The starting design is a 71-residue helical minibinder set against a bacterial DUF438 domain-containing protein. Every structure and outcome here is computed rather than measured, so the predicted effects on binding may be mistaken.

Target sequence: MSEFIDNEGRIILPTGSLSVSELVSLLNTIPIEVTFVDAQDTVRYFSQAKDRVFTRTRAIIGRKVQQCHPPASVPLVQKILDDFRSGARDSAAFWITHKQKFVHIEYFALRNEQGGYLGTLEVTQDLTERKKLEGERRLDGP

Starting binder sequence: MTKEELQRIADKFKRIVDNEGDEAFREFYNSPEGQEFMKSIEEYVKAGELTDDEVLNLLAELFAYSFDFSN

The predicted pose of the binder on its target:
Amino acid sequence: MSEFIDNEGRIILPTGSLSVSELVSLLNTIPIEVTFVDAQDTVRYFSQAKDRVFTRTRAIIGRKVQQCHPPASVPLVQKILDDFRSGARDSAAFWITHKQKFVHIEYFALRNEQGGYLGTLEVTQDLTERKKLEGERRLDGP
Amino acid sequence: MTKEELQRIADKFKRIVDNEGDEAFREFYNSPEGQEFMKSIEEYVKAGELTDDEVLNLLAELFAYSFDFSN
Repeated sequence: MSEFIDNEGRIILPTGSLSVSELVSLLNTIPIEVTFVDAQDTVRYFSQAKDRVFTRTRAIIGRKVQQCHPPASVPLVQKILDDFRSGARDSAAFWITHKQKFVHIEYFALRNEQGGYLGTLEVTQDLTERKKLEGERRLDGP
Repeated sequence: MTKEELQRIADKFKRIVDNEGDEAFREFYNSPEGQEFMKSIEEYVKAGELTDDEVLNLLAELFAYSFDFSN
């Protein structure tokens, strides 16, 4: 029996457990778009968030991330990945206006408990409406 | 192409995707002007004449579409 899977097929985590169905729904419900590239620079996963800012297709799964970028940007992509792998850097971010939305894009190096590089997580958020929030608001309303 | 001209083309990429959508953006990327833009940036990068921030600024829309740019 796997030390990471319980008798019910749930993924055992440090603070609890999730079924695969629960994990999929969780990742697709949070209001962010994620893409994961493993330590060998291979694209392994992307979430299917509702109303994605950037279209993704399963065709990218199994490709090297460098093959998914325009040639002129590959040196920058490679430098970021190398910095993450070496530990010189743990994140990188930028933001743009895209189709009249404020889009924030952040990359995170993912590491195991020993500090070993596991890969890179891309997090994309449409922050257009959240930037407009002011004051405090309660859940009860009309 | 000069850095000023590169910025004008980068702004054109943004206007195209904002007003005409993803297909028009991809078509412009594949046009002679779009390809010359990419080649010119590549040459500046090889010469060490653009900082990482300058590359990101010029390629922001293309970098954000980090998939499906091969052929």

Binder helix 4 supplies much of the interface. Its F63 sits among target H69, S73, V77, F94 and Y107, its L62 rests on target P70, and its D52 forms a salt bridge with target K79. Helix 3 lies along target P70, A72 and P75, while helices 1 and 2 reach target T97, H98 and K99.

Each candidate is made from, and compared with, the template, meaning the best design so far. Edits are always in the binder, and the target's residues are labelled as such.

True or false: D18N+E61Y would cost the binder some of its binding to the target.

Prediction: True, binding is lost. In the template, D18 hydrogen-bonds to the backbone of target K99, and E61 to target H98. Neither replacement finds a steady partner. The pose shifts, bringing Y29 onto target P70 and P71 but separating V17 from target H98 and D22 from target K99. The two edits cannot be judged apart, and neither is kept.

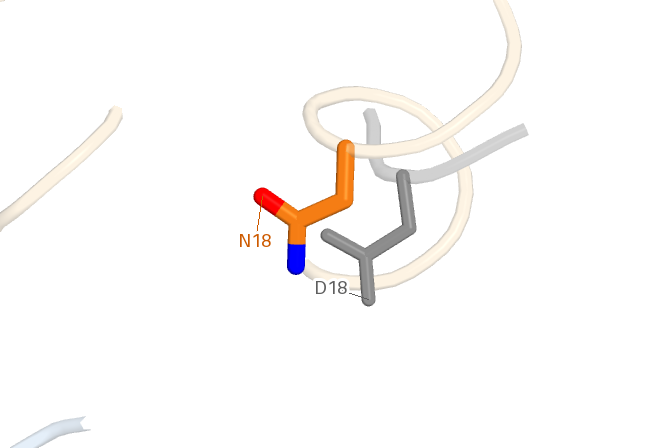
D18N, with the old binder laid onto the new pose and no target residue near enough to draw; close-ups show old side chains in gray, new ones in orange and target residues in blue. In every panel, a dashed line is a polar contact in that particular model; the text follows the consensus of the predictions, so the two can differ.

Which direction does binding move with R26K?

Prediction: Nowhere; it stays about flat. This helix 2 position has no lasting contact with the target as either arginine or lysine. The positive charge is also preserved, so there is probably little for the interface to notice. The template keeps R26.

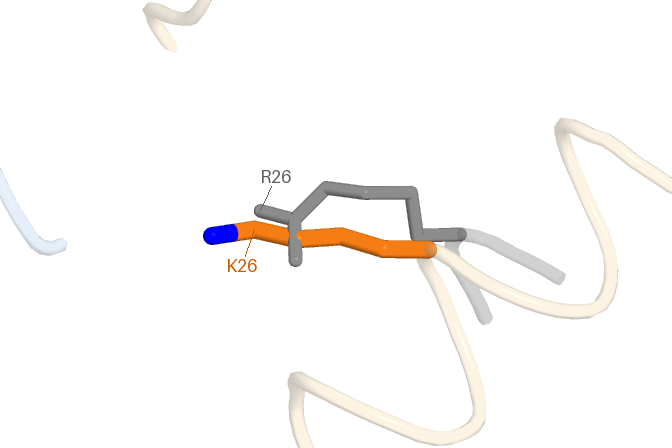
R26K, with no target residue close enough to be drawn.

Would S70N make the binder better?

Prediction: Probably not; it looks unchanged. At the end of helix 4, serine only grazes target R63 and Q67, and asparagine only grazes target R63, C68, H69 and P70. Nearby, S66 gains a hydrogen bond to the backbone of target C68, and F67 settles against target V65. These additions bring no clear benefit, and S70 stays.

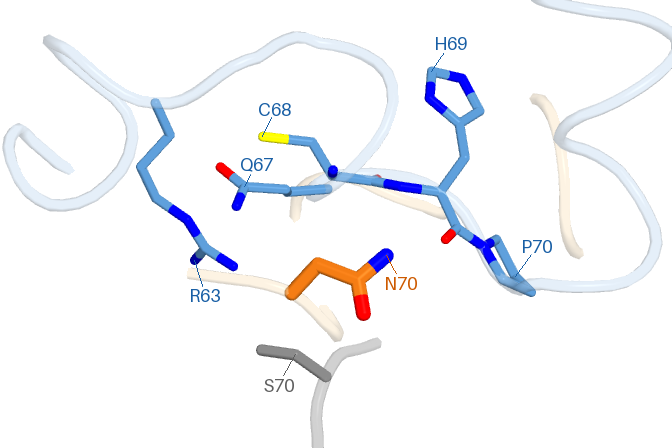
S70N beside target R63, Q67, C68, H69 and P70, with the old binder laid onto the new pose.

True or false: D18N+M38L+F63V+F67R would weaken the binder's hold on the target.

Prediction: True, the hold weakens. The candidate has no reliable placement, so its contacts cannot be read. The edits replace the bond donor or acceptor that D18 offers target K99, the methionine lying on target P70 and A72, and two aromatic rings on helix 4. Losing that much nonpolar surface might matter, but no single edit can be blamed. All are dropped.

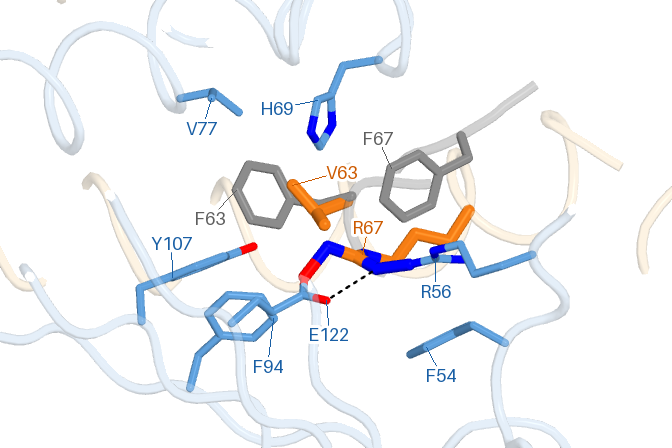
F63V and F67R with target F54, R56, H69, V77, F94, Y107 and E122.

Which direction does binding move with L62A?

Prediction: Sharply downward. L62, on helix 4, lies against the ring of target P70, and with alanine there the binder no longer has a dependable pose. A lone methyl group probably cannot cover the proline as leucine does, although leucine may also support the binder's own fold. The template keeps L62.

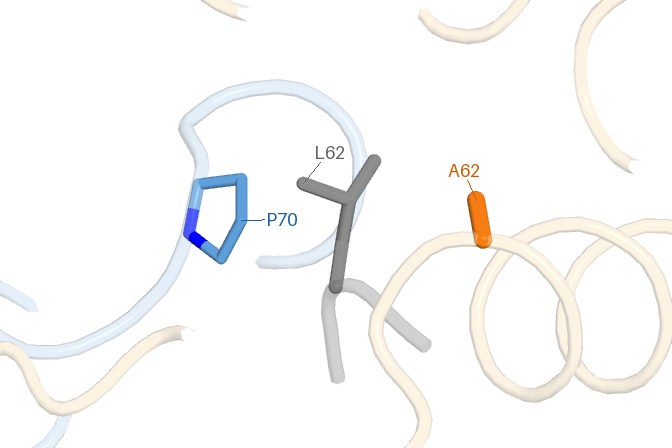
L62A near target P70, with the candidate laid onto the template's pose.

Would E61L make the binder better?

Prediction: Probably not; it looks about the same. The hydrogen bond from E61 to target H98 disappears, leucine makes no stable contact in its place, and the binder adopts a different pose. This suggests that the bond is dispensable, though the changed pose complicates the comparison. The edit is not kept.

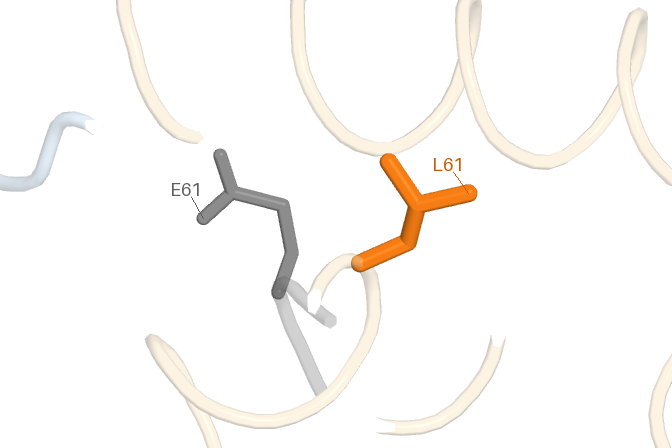
E61L, with the old binder laid onto the new pose and no target residue within drawing range.

True or false: F63I would cost the binder some of its binding.

Prediction: False; it gains binding. Isoleucine keeps the phenylalanine's contacts with target H69, S73 and F94 but no longer reaches target V77 or Y107. Meanwhile A60, one helical turn away, comes to rest on target F94. The smaller nonpolar side chain may let helix 4 seat more comfortably. This candidate becomes the template.

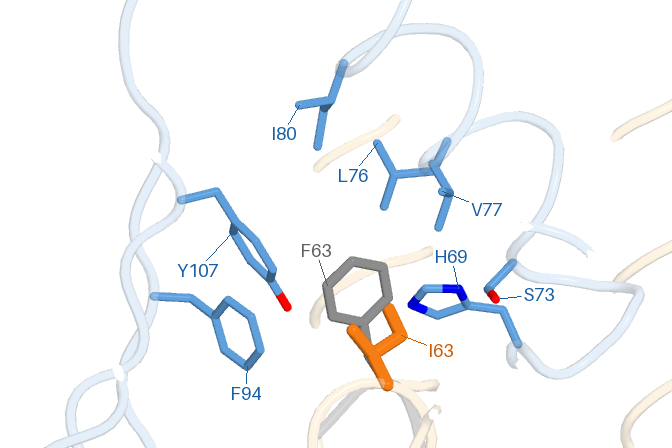
F63I among target H69, S73, L76, V77, I80, F94 and Y107.

Which direction does binding move with N71I?

Prediction: Steeply downward. The binder's last residue has no steady target contact as asparagine and merely brushes target H69 as isoleucine. Yet the pose shifts: I41 meets target P75 and L76, while V17, D18 and D22 lose their hold on target H98 and K99. That loss may account for the drop, but the local contacts do not explain the shift. N71 stays.

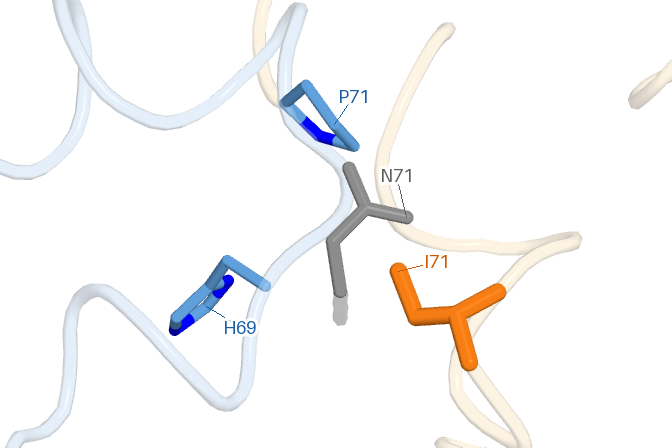
N71I near target H69 and P71, with the old binder laid onto the new pose.

Would V17A+Y29W+E61N+S66T make the binder better?

Prediction: Probably not; it looks worse. Tryptophan at 29 packs against target P70, which tyrosine only skims, and threonine at 66 keeps serine's contact with target H69. However, the shorter A17 hardly reaches target H98, and N61 loses the hydrogen bond to it. Thinner coverage of that histidine is a possible cause, though the edits are not separated. None is carried forward.

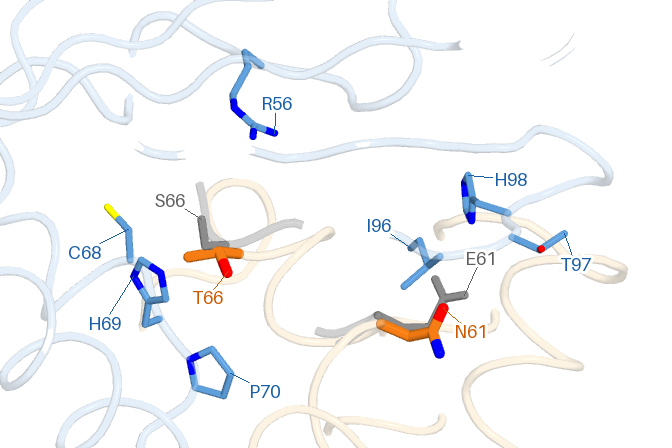
S66T and E61N with target R56, C68, H69, P70, I96, T97 and H98.

True or false: D52P would reduce binding to the target.

Prediction: True, binding falls. In helix 4, D52 leans on target L76 and pairs with the positive charge of target K79. Proline has no charge for a salt bridge and only just reaches the leucine. Losing both interactions is the likely cost, and proline's rigid backbone may add to it. The template is unchanged.

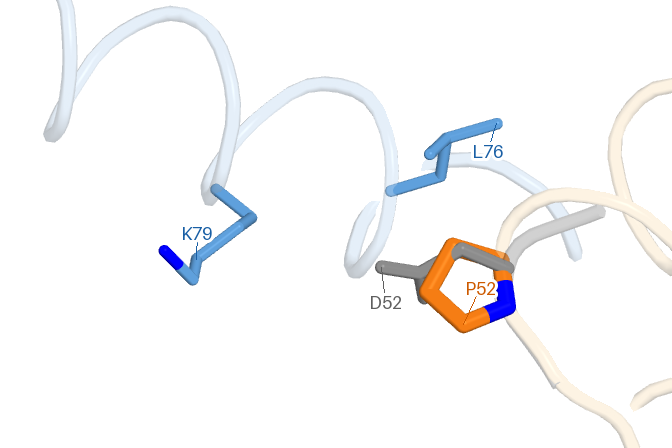
D52P beside target L76 and K79.

Which direction does binding move with I41K+V55P+L62M+F67Y?

Prediction: Far downward. No trustworthy pose emerges. In the template, I41 rests on target A72, L62 on target P70, and F67 on target T35, R56, I60 and C68, while V55 is only lightly involved. A proline within helix 4 could distort it, and lysine may suit the small nonpolar target A72 poorly, but neither idea is tested alone. The edits are discarded.

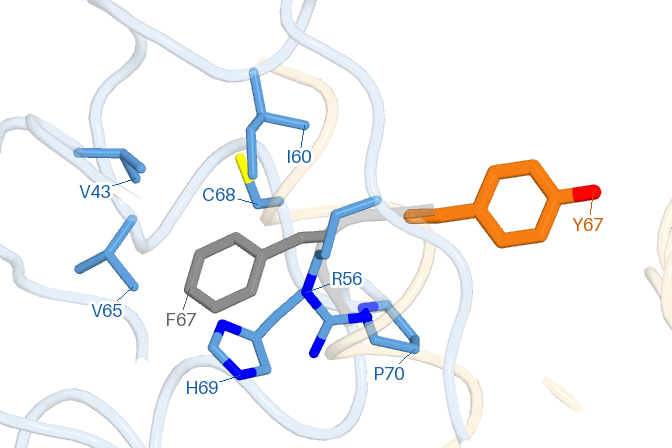
F67Y with target V43, R56, I60, V65, C68, H69 and P70, the candidate being laid onto the template's pose.

Would L56F make the binder better?

Prediction: Probably not; it looks worse. Phenylalanine packs against target F94 just as leucine does, but A60 and I63 both lose contact with that ring. The bulkier side chain seems to prop the next turns of helix 4 away from it. L56 stays.

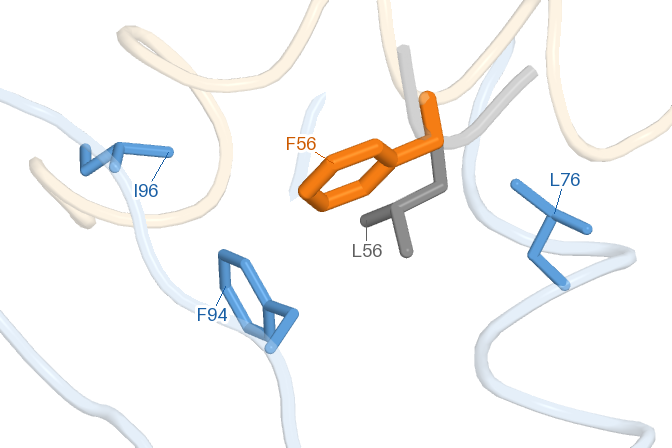
L56F with target L76, F94 and I96.

True or false: S66I would cost the binder some of its binding.

Prediction: True, some is lost. Serine, late in helix 4, sits against target H69. Isoleucine instead contacts target T35, R56, I60 and C68, and the backbone of I63 gains a hydrogen bond to target H69. The added contacts do not explain the decline, though F67 uses that same patch in the template and the two may compete. The edit is dropped.

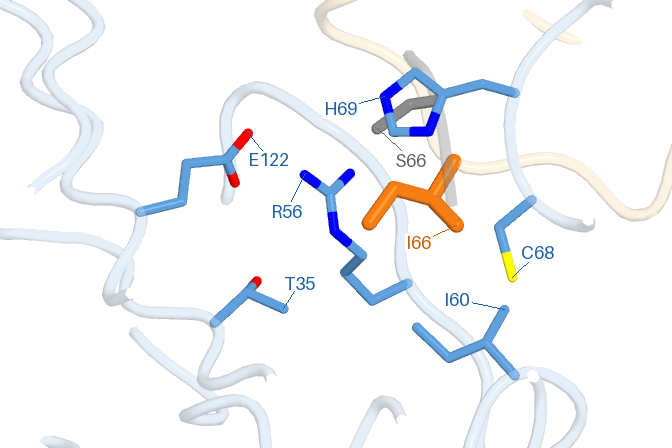
S66I among target T35, R56, I60, C68, H69 and E122.

Which direction does binding move with S66H?

Prediction: Nowhere; it holds roughly level. Histidine trades serine's packing on target H69 for a glancing touch on target C68 and H69. A larger side chain is therefore tolerated here, perhaps because this one does not press into the patch that F67 occupies. The template keeps S66.

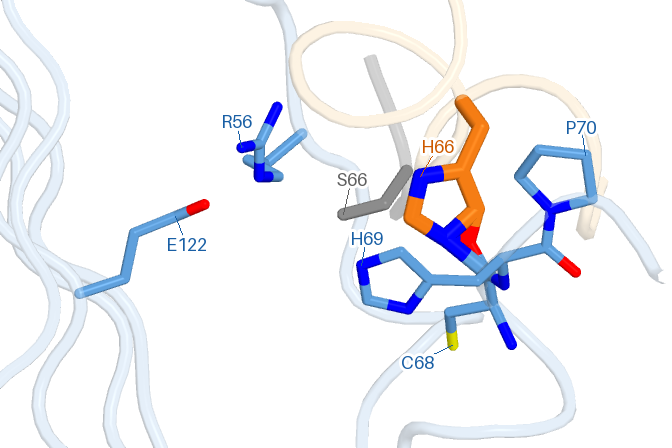
S66H with target R56, C68, H69, P70 and E122.

Would D18N+E42Q+E61Y+Y65N make the binder better?

Prediction: Probably, yes. N18 hydrogen-bonds to the backbone of target T97 as well as K99 and packs on target H98, while K14 gives up its bond to target T97. Y61 replaces glutamate's bond to target H98 by lying along target I96, T97 and H98 and bonding to the backbone of target T97. Q42 adds target P71 to its contact with target A72, and the smaller N65 keeps target F54 but stops packing on target H98.

D18N+E61Y alone is predicted to hurt the starting design, so context matters. Y65N may make room for Y61, but E42Q and the inherited F63I also distinguish the two candidates. All four edits enter the template.

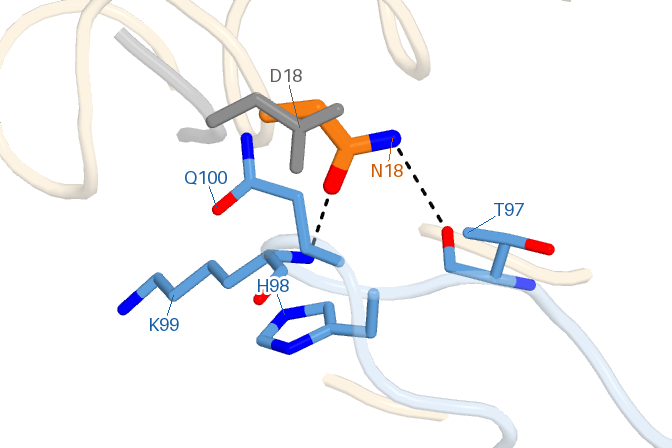
D18N beside target T97, H98, K99 and Q100.

True or false: V45I+L56F+A60M+S66T would weaken binding.

Prediction: True, and by a wide margin. Every edit adds bulk. I45 loses valine's contact with target P75, and M60 meets target I96 where alanine meets target F94. F56 touches target L76 as well as F94, and T66 stays on target H69. Elsewhere, V17 and N18 stop packing on target H98, and D52 on target L76. Crowding may be responsible, as suspected for L56F alone, but each edit's share is unknown. None is kept.

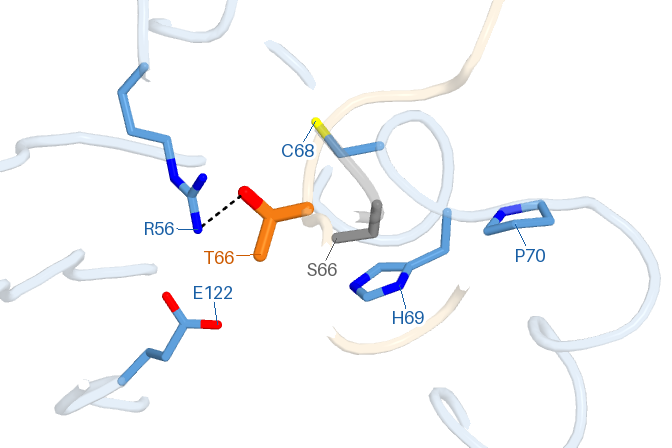
S66T with target R56, C68, H69, P70 and E122.

Which direction does binding move with M38D?

Prediction: Upward. Methionine, on helix 3, lies against target P70 and A72. Aspartate packs on target P71 and A72 and adds a hydrogen bond to the backbone of target A72. Backbone amides at the start of a helix, as here, lack partners within that helix, which probably makes a short acidic side chain a good match. M38D joins the template.

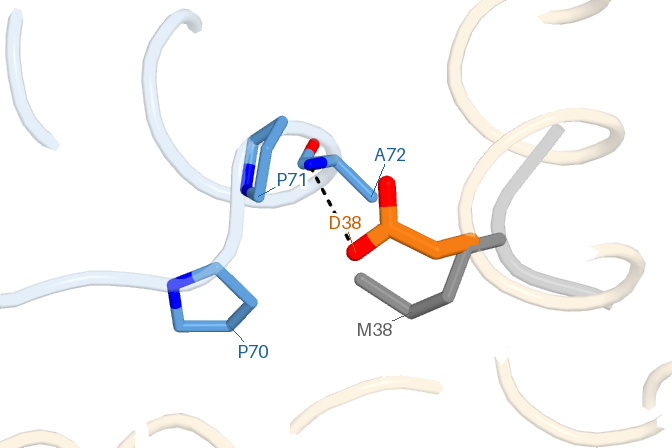
M38D beside target P70, P71 and A72.

Would D52E+V55Q make the binder better?

Prediction: Probably, yes. The longer E52 stays on target L76 but switches its salt bridge from target K79 to target R89, despite coming near the like charge of target D83. Q55 only skims target P75 and L76, where valine packs on the leucine. L56 now reaches target L76, while L59 and I63 leave target S73. The new charge pairing may help, but neither edit is tested alone. Both are carried forward.

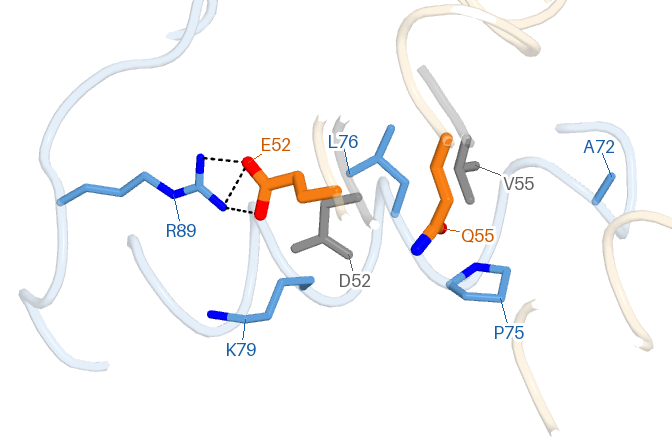
D52E and V55Q with target A72, P75, L76, K79 and R89.

True or false: F67Y would cost the binder some of its binding.

Prediction: False; binding is retained. Tyrosine keeps the ring's contacts with target T35, R56, I60 and C68 and loses target V43, while L59 and I63 return to target S73. The added hydroxyl appears tolerable here without being useful. The template keeps F67.

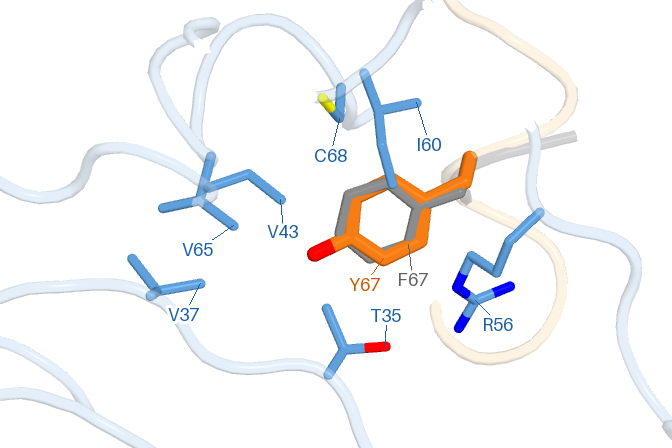
F67Y among target T35, V37, V43, R56, I60, V65 and C68.

The best design overall is the template reached with D52E+V55Q. It carries D18N+M38D+E42Q+D52E+V55Q+E61Y+F63I+Y65N, is predicted to bind far better than the starting design, and has a confidently modelled interface.

Final binder sequence: MTKEELQRIADKFKRIVNNEGDEAFREFYNSPEGQEFDKSIQEYVKAGELTEDEQLNLLAYLIANSFDFSN

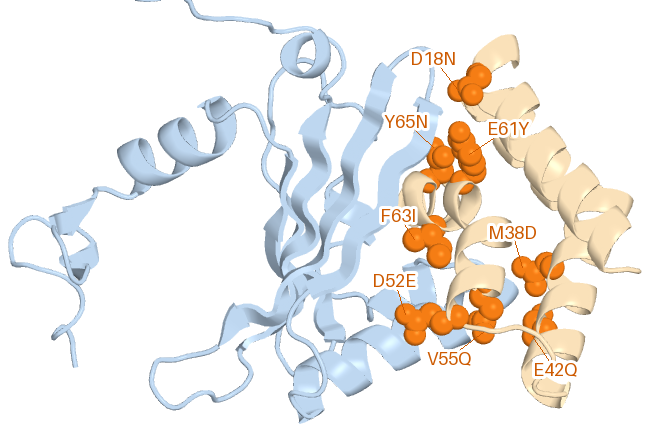
The whole final complex, with the target in pale blue, the binder in pale orange and the side chains that differ from the start as orange spheres.

For this target, the predictions favor a closely fitted nonpolar face on binder helix 4. Leucine at 62 covers target P70, and L56, A60, I63 and A64 share target F94, with isoleucine preferred to phenylalanine at 63. Position 67 accepts either phenylalanine or tyrosine against target T35, R56, I60 and C68.

Around that face, they favor well-placed polar groups. These are aspartate at 38 for the backbone of target A72, an acidic residue at 52 within reach of target K79 or R89, and D22 opposite target K99. N18 and Y61 engage the target from I96 to K99, though they succeed only alongside other edits.

The predictions argue against shrinking L62 to alanine, enlarging L56 to phenylalanine, placing proline at 52, or putting isoleucine at 66 or 71. Additional contacts do not by themselves mean better predicted binding, and a gain at one position has to be weighed against what its neighbours lose.